# Tuning a minibinder against a DUF86 domain-containing protein

The target is a DUF86 domain-containing protein: MRNDRDRLLDMVEMCDLLIAHASDPDVLATDPVVQAAAQRWIEVLGEAASHLSDQLRSAHPEIPWREIVGTRVILAHAYFHIDQDIIGDLVQRDIPALRRQLQQVLDNDQSD

The starting minibinder: SPDEELEETIEAVQEEMEAAQEEVKEKLKEKREQEKAAAEDEDVEPPPEHLILELLDELLKVQQKGLKIIKKAEKKYAKAKGLPIQ

The two are predicted to dock like this:
Amino acid sequence: MRNDRDRLLDMVEMCDLLIAHASDPDVLATDPVVQAAAQRWIEVLGEAASHLSDQLRSAHPEIPWREIVGTRVILAHAYFHIDQDIIGDLVQRDIPALRRQLQQVLDNDQSD
Amino acid sequence: SPDEELEETIEAVQEEMEAAQEEVKEKLKEKREQEKAAAEDEDVEPPPEHLILELLDELLKVQQKGLKIIKKAEKKYAKAKGLPIQ
Repeated sequence: MRNDRDRLLDMVEMCDLLIAHASDPDVLATDPVVQAAAQRWIEVLGEAASHLSDQLRSAHPEIPWREIVGTRVILAHAYFHIDQDIIGDLVQRDIPALRRQLQQVLDNDQSD
Repeated sequence: SPDEELEETIEAVQEEMEAAQEEVKEKLKEKREQEKAAAEDEDVEPPPEHLILELLDELLKVQQKGLKIIKKAEKKYAKAKGLPIQ
């Protein structure tokens, strides 16, 4: 119960960092520090989701938990890297929607 | 040669990954066009929420499959060269 809340707060924090620092596609495309930070924040987002209880995840099937947990492997080995255009679209489109949904989960859990 | 076999395997996997990334980028372009159309016409359905997370998940699966192939090829290479296998 307490671990789920802490993990949700971690996820919201990662979303906030991505939105605040990686939303400008020109910065993301040209700044290797921002590129590395964004991928690390996405990795941490996925790791936090992987530690959520099955009970919490089952209660909120509208959130794509499996896909989010999958992001913990985004820091690929030397053979691969994910195109920054894809990362940029993620930060501009899906991350704000996810942040909103996570906040709703936190707000509802607090009411209960 | 073992060297050529390993390099060819790595290149084939990298090409598959690049092709998968190009497909994802094309779907993202379609998403942006669908969003614009839905904003101009309420009869047009907007794209699914979290579509990019779904596409990224598919891409990461291609990446993991490719890494397994490369790791197997690296073990074969190490055995052929008398090197330690990890």

All structures and binding outcomes here are computed predictions, not measurements.

## Candidate 1

The binder takes two swaps: E to Q at position 35 and I to Y at position 52. On its first helix, E35 forms a salt bridge with target R93; on its second, I52 nestles against target D89, L90, R93 and D94.

Predicted binding is far weaker than in the starting design, our incumbent. Y52 keeps the same neighbours, but Q35 only grazes R93, and binder loop residue E49 loses target A97 and R100. Either swap could be responsible.

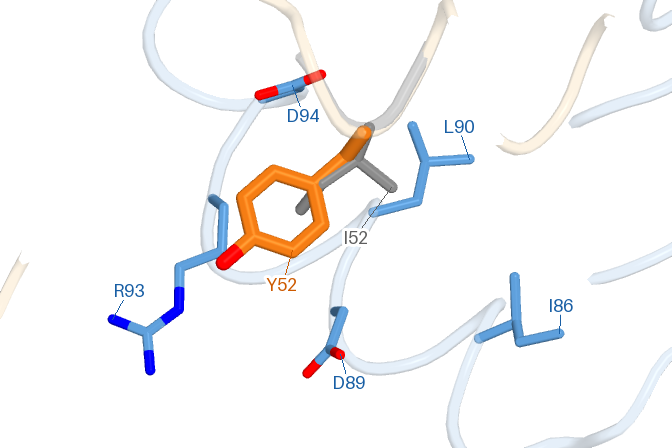
I to Y at position 52, with the old side chain gray, the new one orange, and target residues including L90 and D94 blue. Throughout, dashed lines are the polar contacts of just the one model drawn; a bond that most other predictions lack is treated as absent in the text.

## Candidate 2

Q to S at position 63 shortens a second-helix residue that hydrogen-bonds to the target's V73 backbone and touches F80.

The swap neither helps nor hurts modelled binding. Serine keeps F80 but drops the hydrogen bond, which seems dispensable.

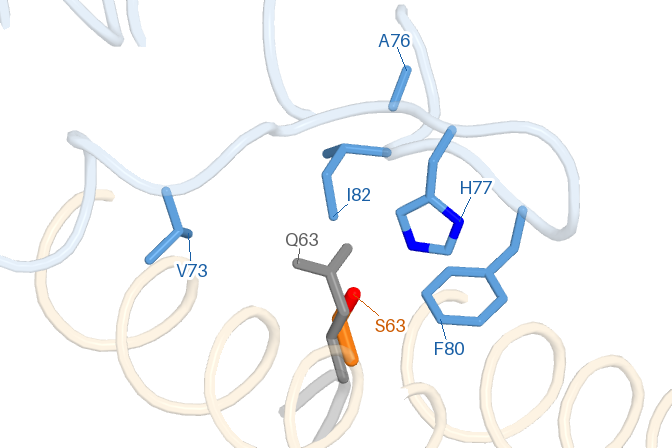
Q to S at position 63, beside target V73 and F80.

## Candidate 3

I to E at position 10 comes with K to G at position 61. Binder I10 leans on target Y79, while K61 sits near the similarly positive target R66.

This variant is predicted to bind about as well as the incumbent. E10 still reaches Y79, and G61 makes no lasting contact. Glycine's poor helix propensity may offset any relief from repulsion.

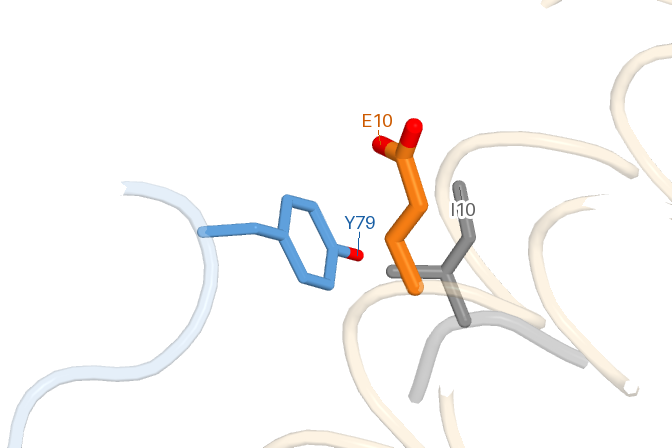
I to E at position 10, beside target Y79.

## Candidate 4

L to M at position 51 changes a second-helix residue that just brushes target D94.

The predicted hold is essentially unchanged. Methionine also only skims D94, so it probably has little to contribute.

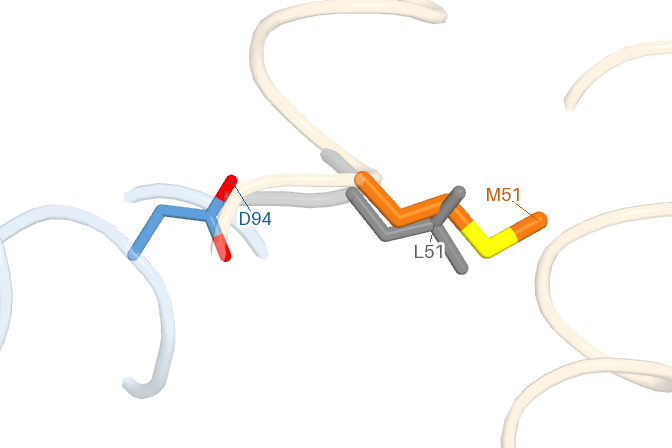
L to M at position 51, beside target D94.

## Candidate 5

E to K at position 35 reverses the charge that pairs with target R93.

Computed binding is about as strong as before. Lysine puts like charges together, so the original salt bridge apparently matters little.

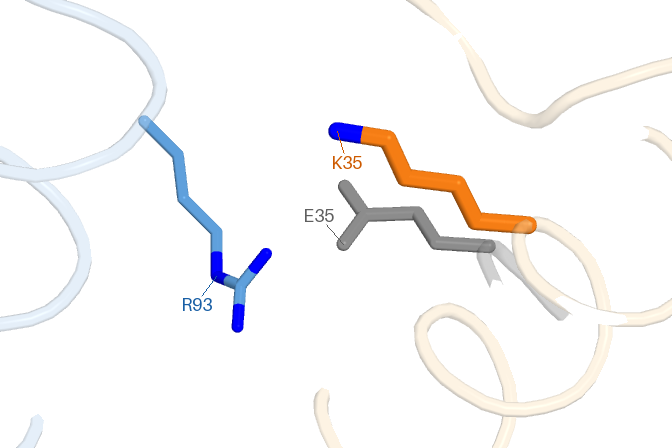
E to K at position 35, beside target R93.

## Candidate 6

I to Y at position 52 now comes alone, replacing the isoleucine against target L90 and its charged neighbours.

The swap hurts predicted binding, though less than candidate 1 does. Tyrosine retains those contacts, but binder E49 again loses target A97 and R100. The bulky ring may displace the adjoining loop.

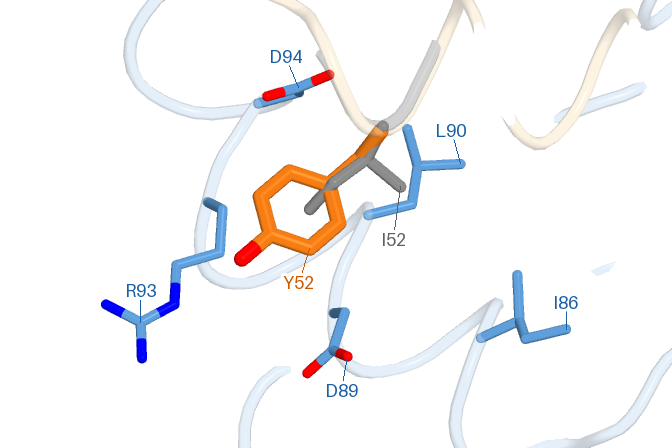
I to Y at position 52, among target D89, L90, R93 and D94.

## Candidate 7

R to H at position 32 joins I to W at position 52. Binder R32 forms a salt bridge with target D89, which I52 also touches.

The result is a weaker predicted binder. H32 hydrogen-bonds to target D89 and R93, while W52 keeps only L90 and D94 and loses the backbone hydrogen bond to D94. Binder E49 lets go again, suggesting crowding, although histidine may share the blame.

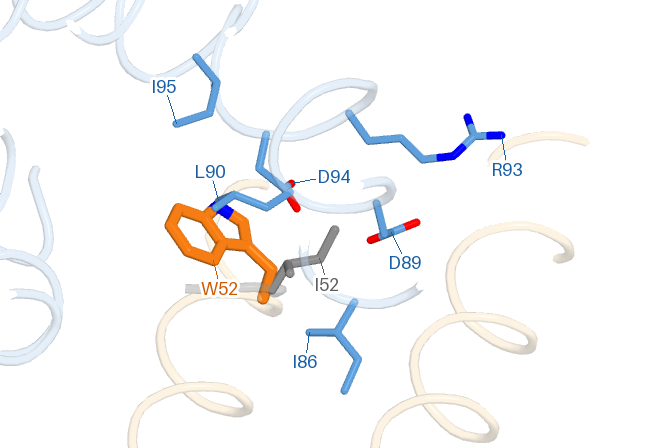
I to W at position 52, near target L90 and D94.

## Candidate 8

The swaps are Q to W at position 21 and H to N at position 50. First-helix Q21 hydrogen-bonds to the target backbone at H81 and D83. Loop residue H50 rests among target P64, A97, L98 and Q101.

The predicted hold loosens sharply. No reliable binding arrangement emerges, so contacts cannot tell us which swap does the damage.

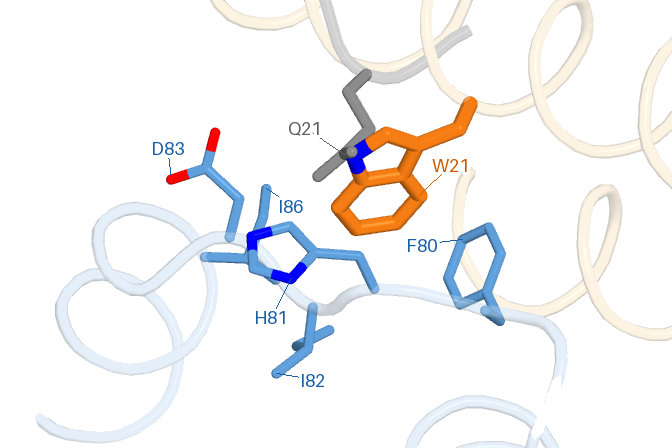
Q to W at position 21, with target H81, I82 and D83.

## Candidate 9

Q to D at position 21 accompanies Q to L at position 64. The first glutamine bonds to the target backbone; the second touches target V73.

Modelled binding is weaker than the incumbent's. L64 keeps V73, but D21 merely grazes target D83 and I86. Aspartate is the likelier culprit: it is shorter, cannot donate side-chain hydrogen bonds, and brings negative charge toward D83.

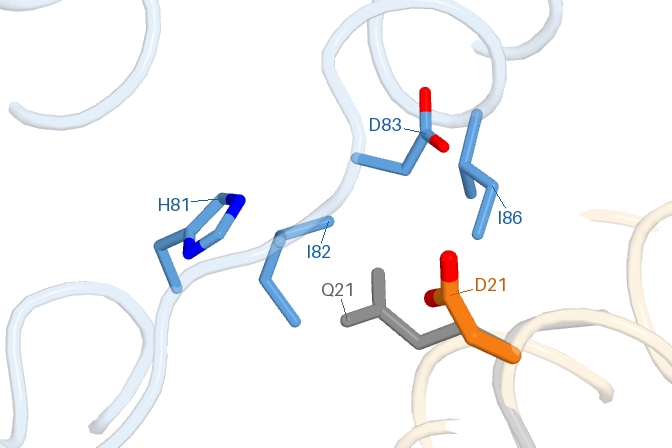
Q to D at position 21, near target H81, D83 and I86.

## Candidate 10

I to L at position 70 reshapes a second-helix residue lying against target Y79.

The predicted effect is negligible. Leucine lightly touches target H77, Y79 and F80, and binder E74 loses its hydrogen bond to Y79, suggesting a forgiving patch.

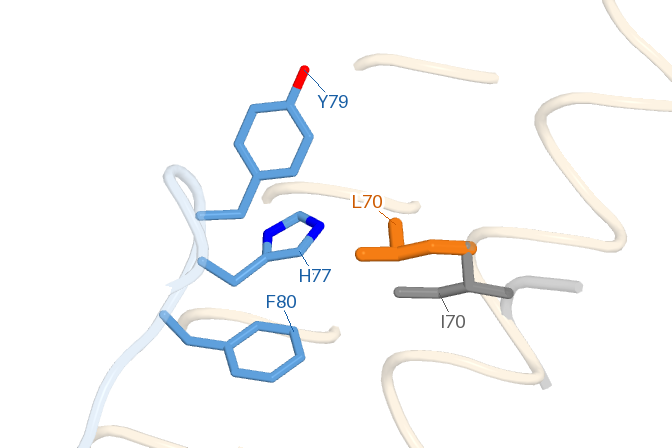
I to L at position 70, near target H77, Y79 and F80.

## Candidate 11

I to K at position 52 puts a positive charge where isoleucine meets target D89, L90, R93 and D94.

This variant is expected to be a weaker binder. Lysine forms salt bridges with both aspartates but gives up L90, and binder L28 loses target I86 and D89. The charge pairs apparently cannot repay the disturbed packing.

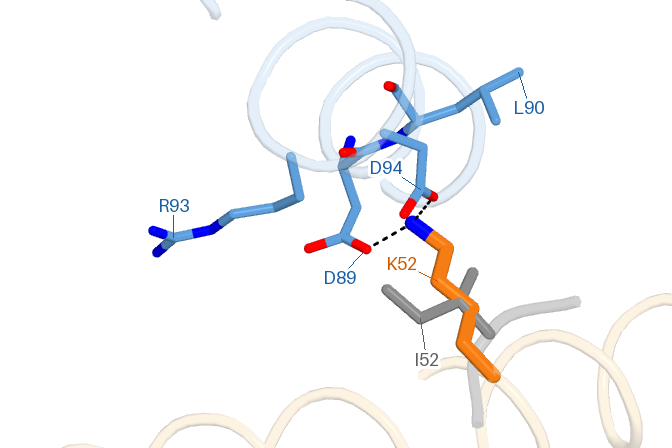
I to K at position 52, near target D89 and D94, with the old binder overlaid on the new pose.

## Candidate 12

L to I at position 28 alters a first-helix residue resting on target I86 and D89.

The predicted hold tightens, making this the incumbent. Isoleucine keeps both partners, and binder R32 now lies against target R93. Branching nearer the backbone may fit better, though the contacts alone don't explain the gain.

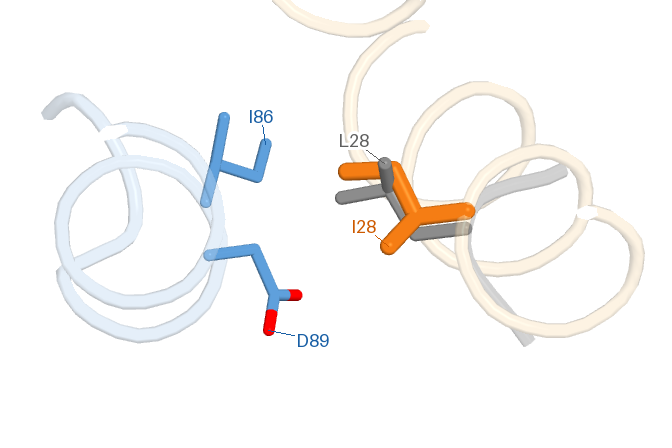
L to I at position 28, against target I86 and D89.

## Candidate 13

L to E at position 67 adds charge where the binder's second helix meets target H77 and F80.

Predicted binding roughly matches the incumbent's, and the swap is not kept. Glutamate trades the F80 contact for a hydrogen bond to H77, seemingly an even exchange.

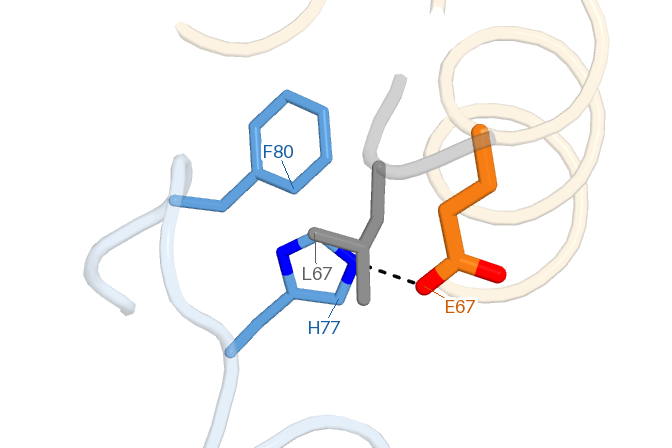
L to E at position 67, beside target H77 and F80.

## Candidate 14

I to S at position 10 is paired with Q to V at position 21. The old residues contact target Y79 and the H81 and D83 backbone, respectively.

The pair badly hurts computed binding. S10 has no stable partner, V21 touches D83 without hydrogen bonding, and binder Q14 and Q63 lose their bonds to the target backbone. Every candidate replacing Q21 has suffered, which suggests an anchor, though none changes it alone.

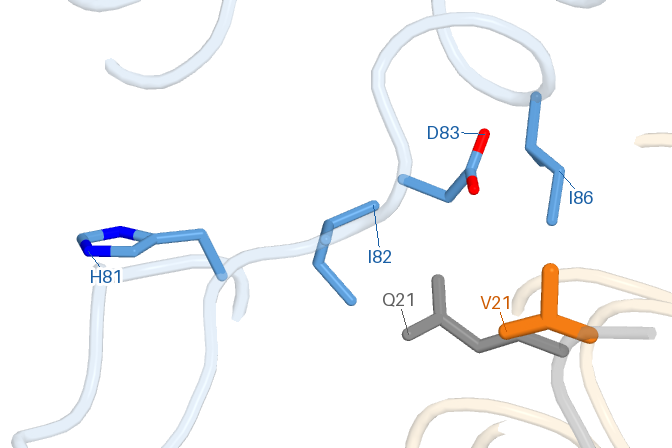
Q to V at position 21, near target H81 and D83.

## Candidate 15

D to Y at position 57 arrives with L to E at position 67. Binder D57 pairs with target R66 but sits against the target's negative E67; binder L67 touches target H77 and F80.

This is a stronger predicted binder, and both swaps enter the incumbent. Y57 lies against target R66 and E67, while the new glutamate hydrogen-bonds to H77. Since that glutamate is neutral in effect alone, tyrosine probably drives the gain, offering a broad surface without charge repulsion.

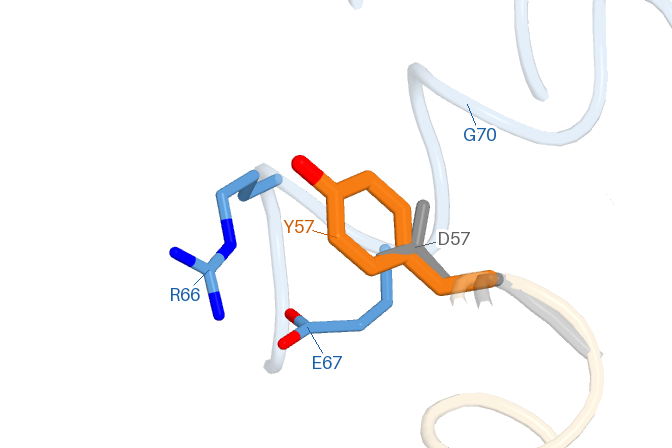
D to Y at position 57, beside target R66, E67 and G70.

## Candidate 16

I to T at position 52 comes with E to K at position 54. Binder I52 occupies the site around target L90, and E54 touches target E67.

The modelled grip tightens, and both swaps are kept. Threonine retains L90 and the backbone bond to target D94 while adding a hydrogen bond to D89. K54 still touches target E67, now with opposite charge. A compact polar fit and friendlier electrostatics are both plausible, and neither is isolated.

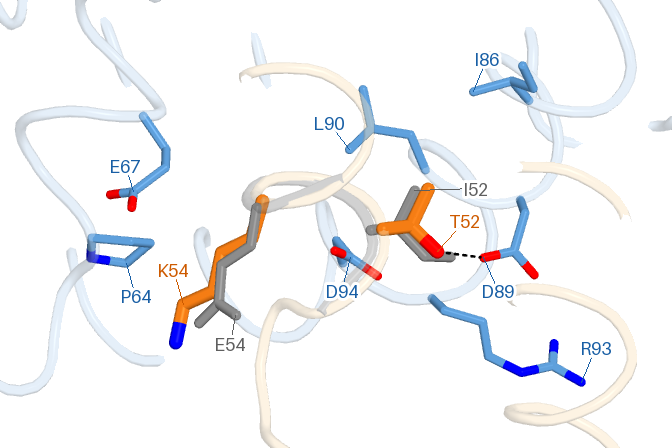
I to T at position 52 and E to K at position 54, with target E67, D89, L90 and D94.

## Candidate 17

R to F at position 32 joins E to T at position 35. Binder R32 pairs with target D89 and hydrogen-bonds to Q92, while E35 pairs with target R93.

Predicted binding is weaker, so the incumbent stays. F32 touches only R93, T35 has no lasting contact, and binder K31 loses its salt bridges to target D89 and D94. Dismantling this charged network is the likely cost.

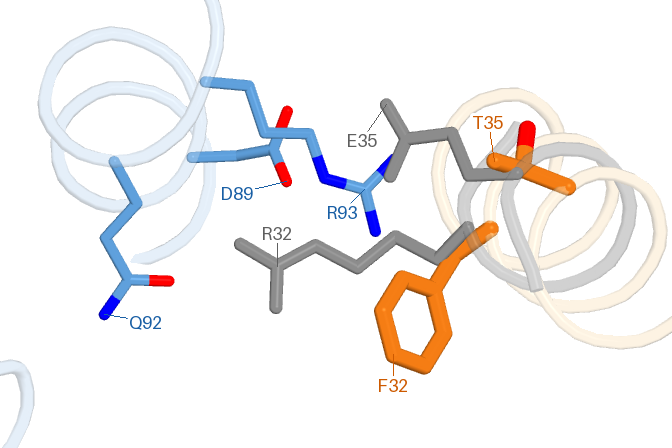
R to F at position 32 and E to T at position 35, near target D89, Q92 and R93.

## The resulting design

Candidate 16 is the best overall, carrying I28, T52, K54, Y57 and E67. Its interface is confidently modelled, and its predicted binding is far better than the starting design's.

Its sequence: SPDEELEETIEAVQEEMEAAQEEVKEKIKEKREQEKAAAEDEDVEPPPEHLTLKLLYELLKVQQKGEKIIKKAEKKYAKAKGLPIQ

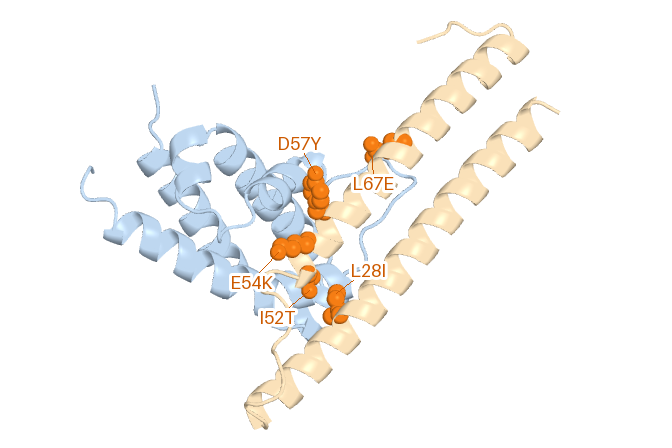
The final complex, with the target pale blue, the binder pale orange and the changed side chains as orange spheres.

## What this target wants

The predictions favor two helices that combine snug nonpolar packing with well-placed polar groups. On the binder's first helix, that means glutamine at 21 to reach the target backbone, isoleucine at 28 against target I86, and positive residues at 31 and 32 facing the target's D89 and D94 patch.

On the second helix, they favor a compact residue at 52, isoleucine or threonine, and probably tyrosine at 57 across target R66 and E67. Lysine at 54 may help, while binder positions 51, 63, 67 and 70 tolerate the swaps tried.

They argue against long or bulky side chains at 52, even with complementary charge. Less certainly, because the evidence comes from paired swaps, they discourage replacing binder Q21, R32 or H50.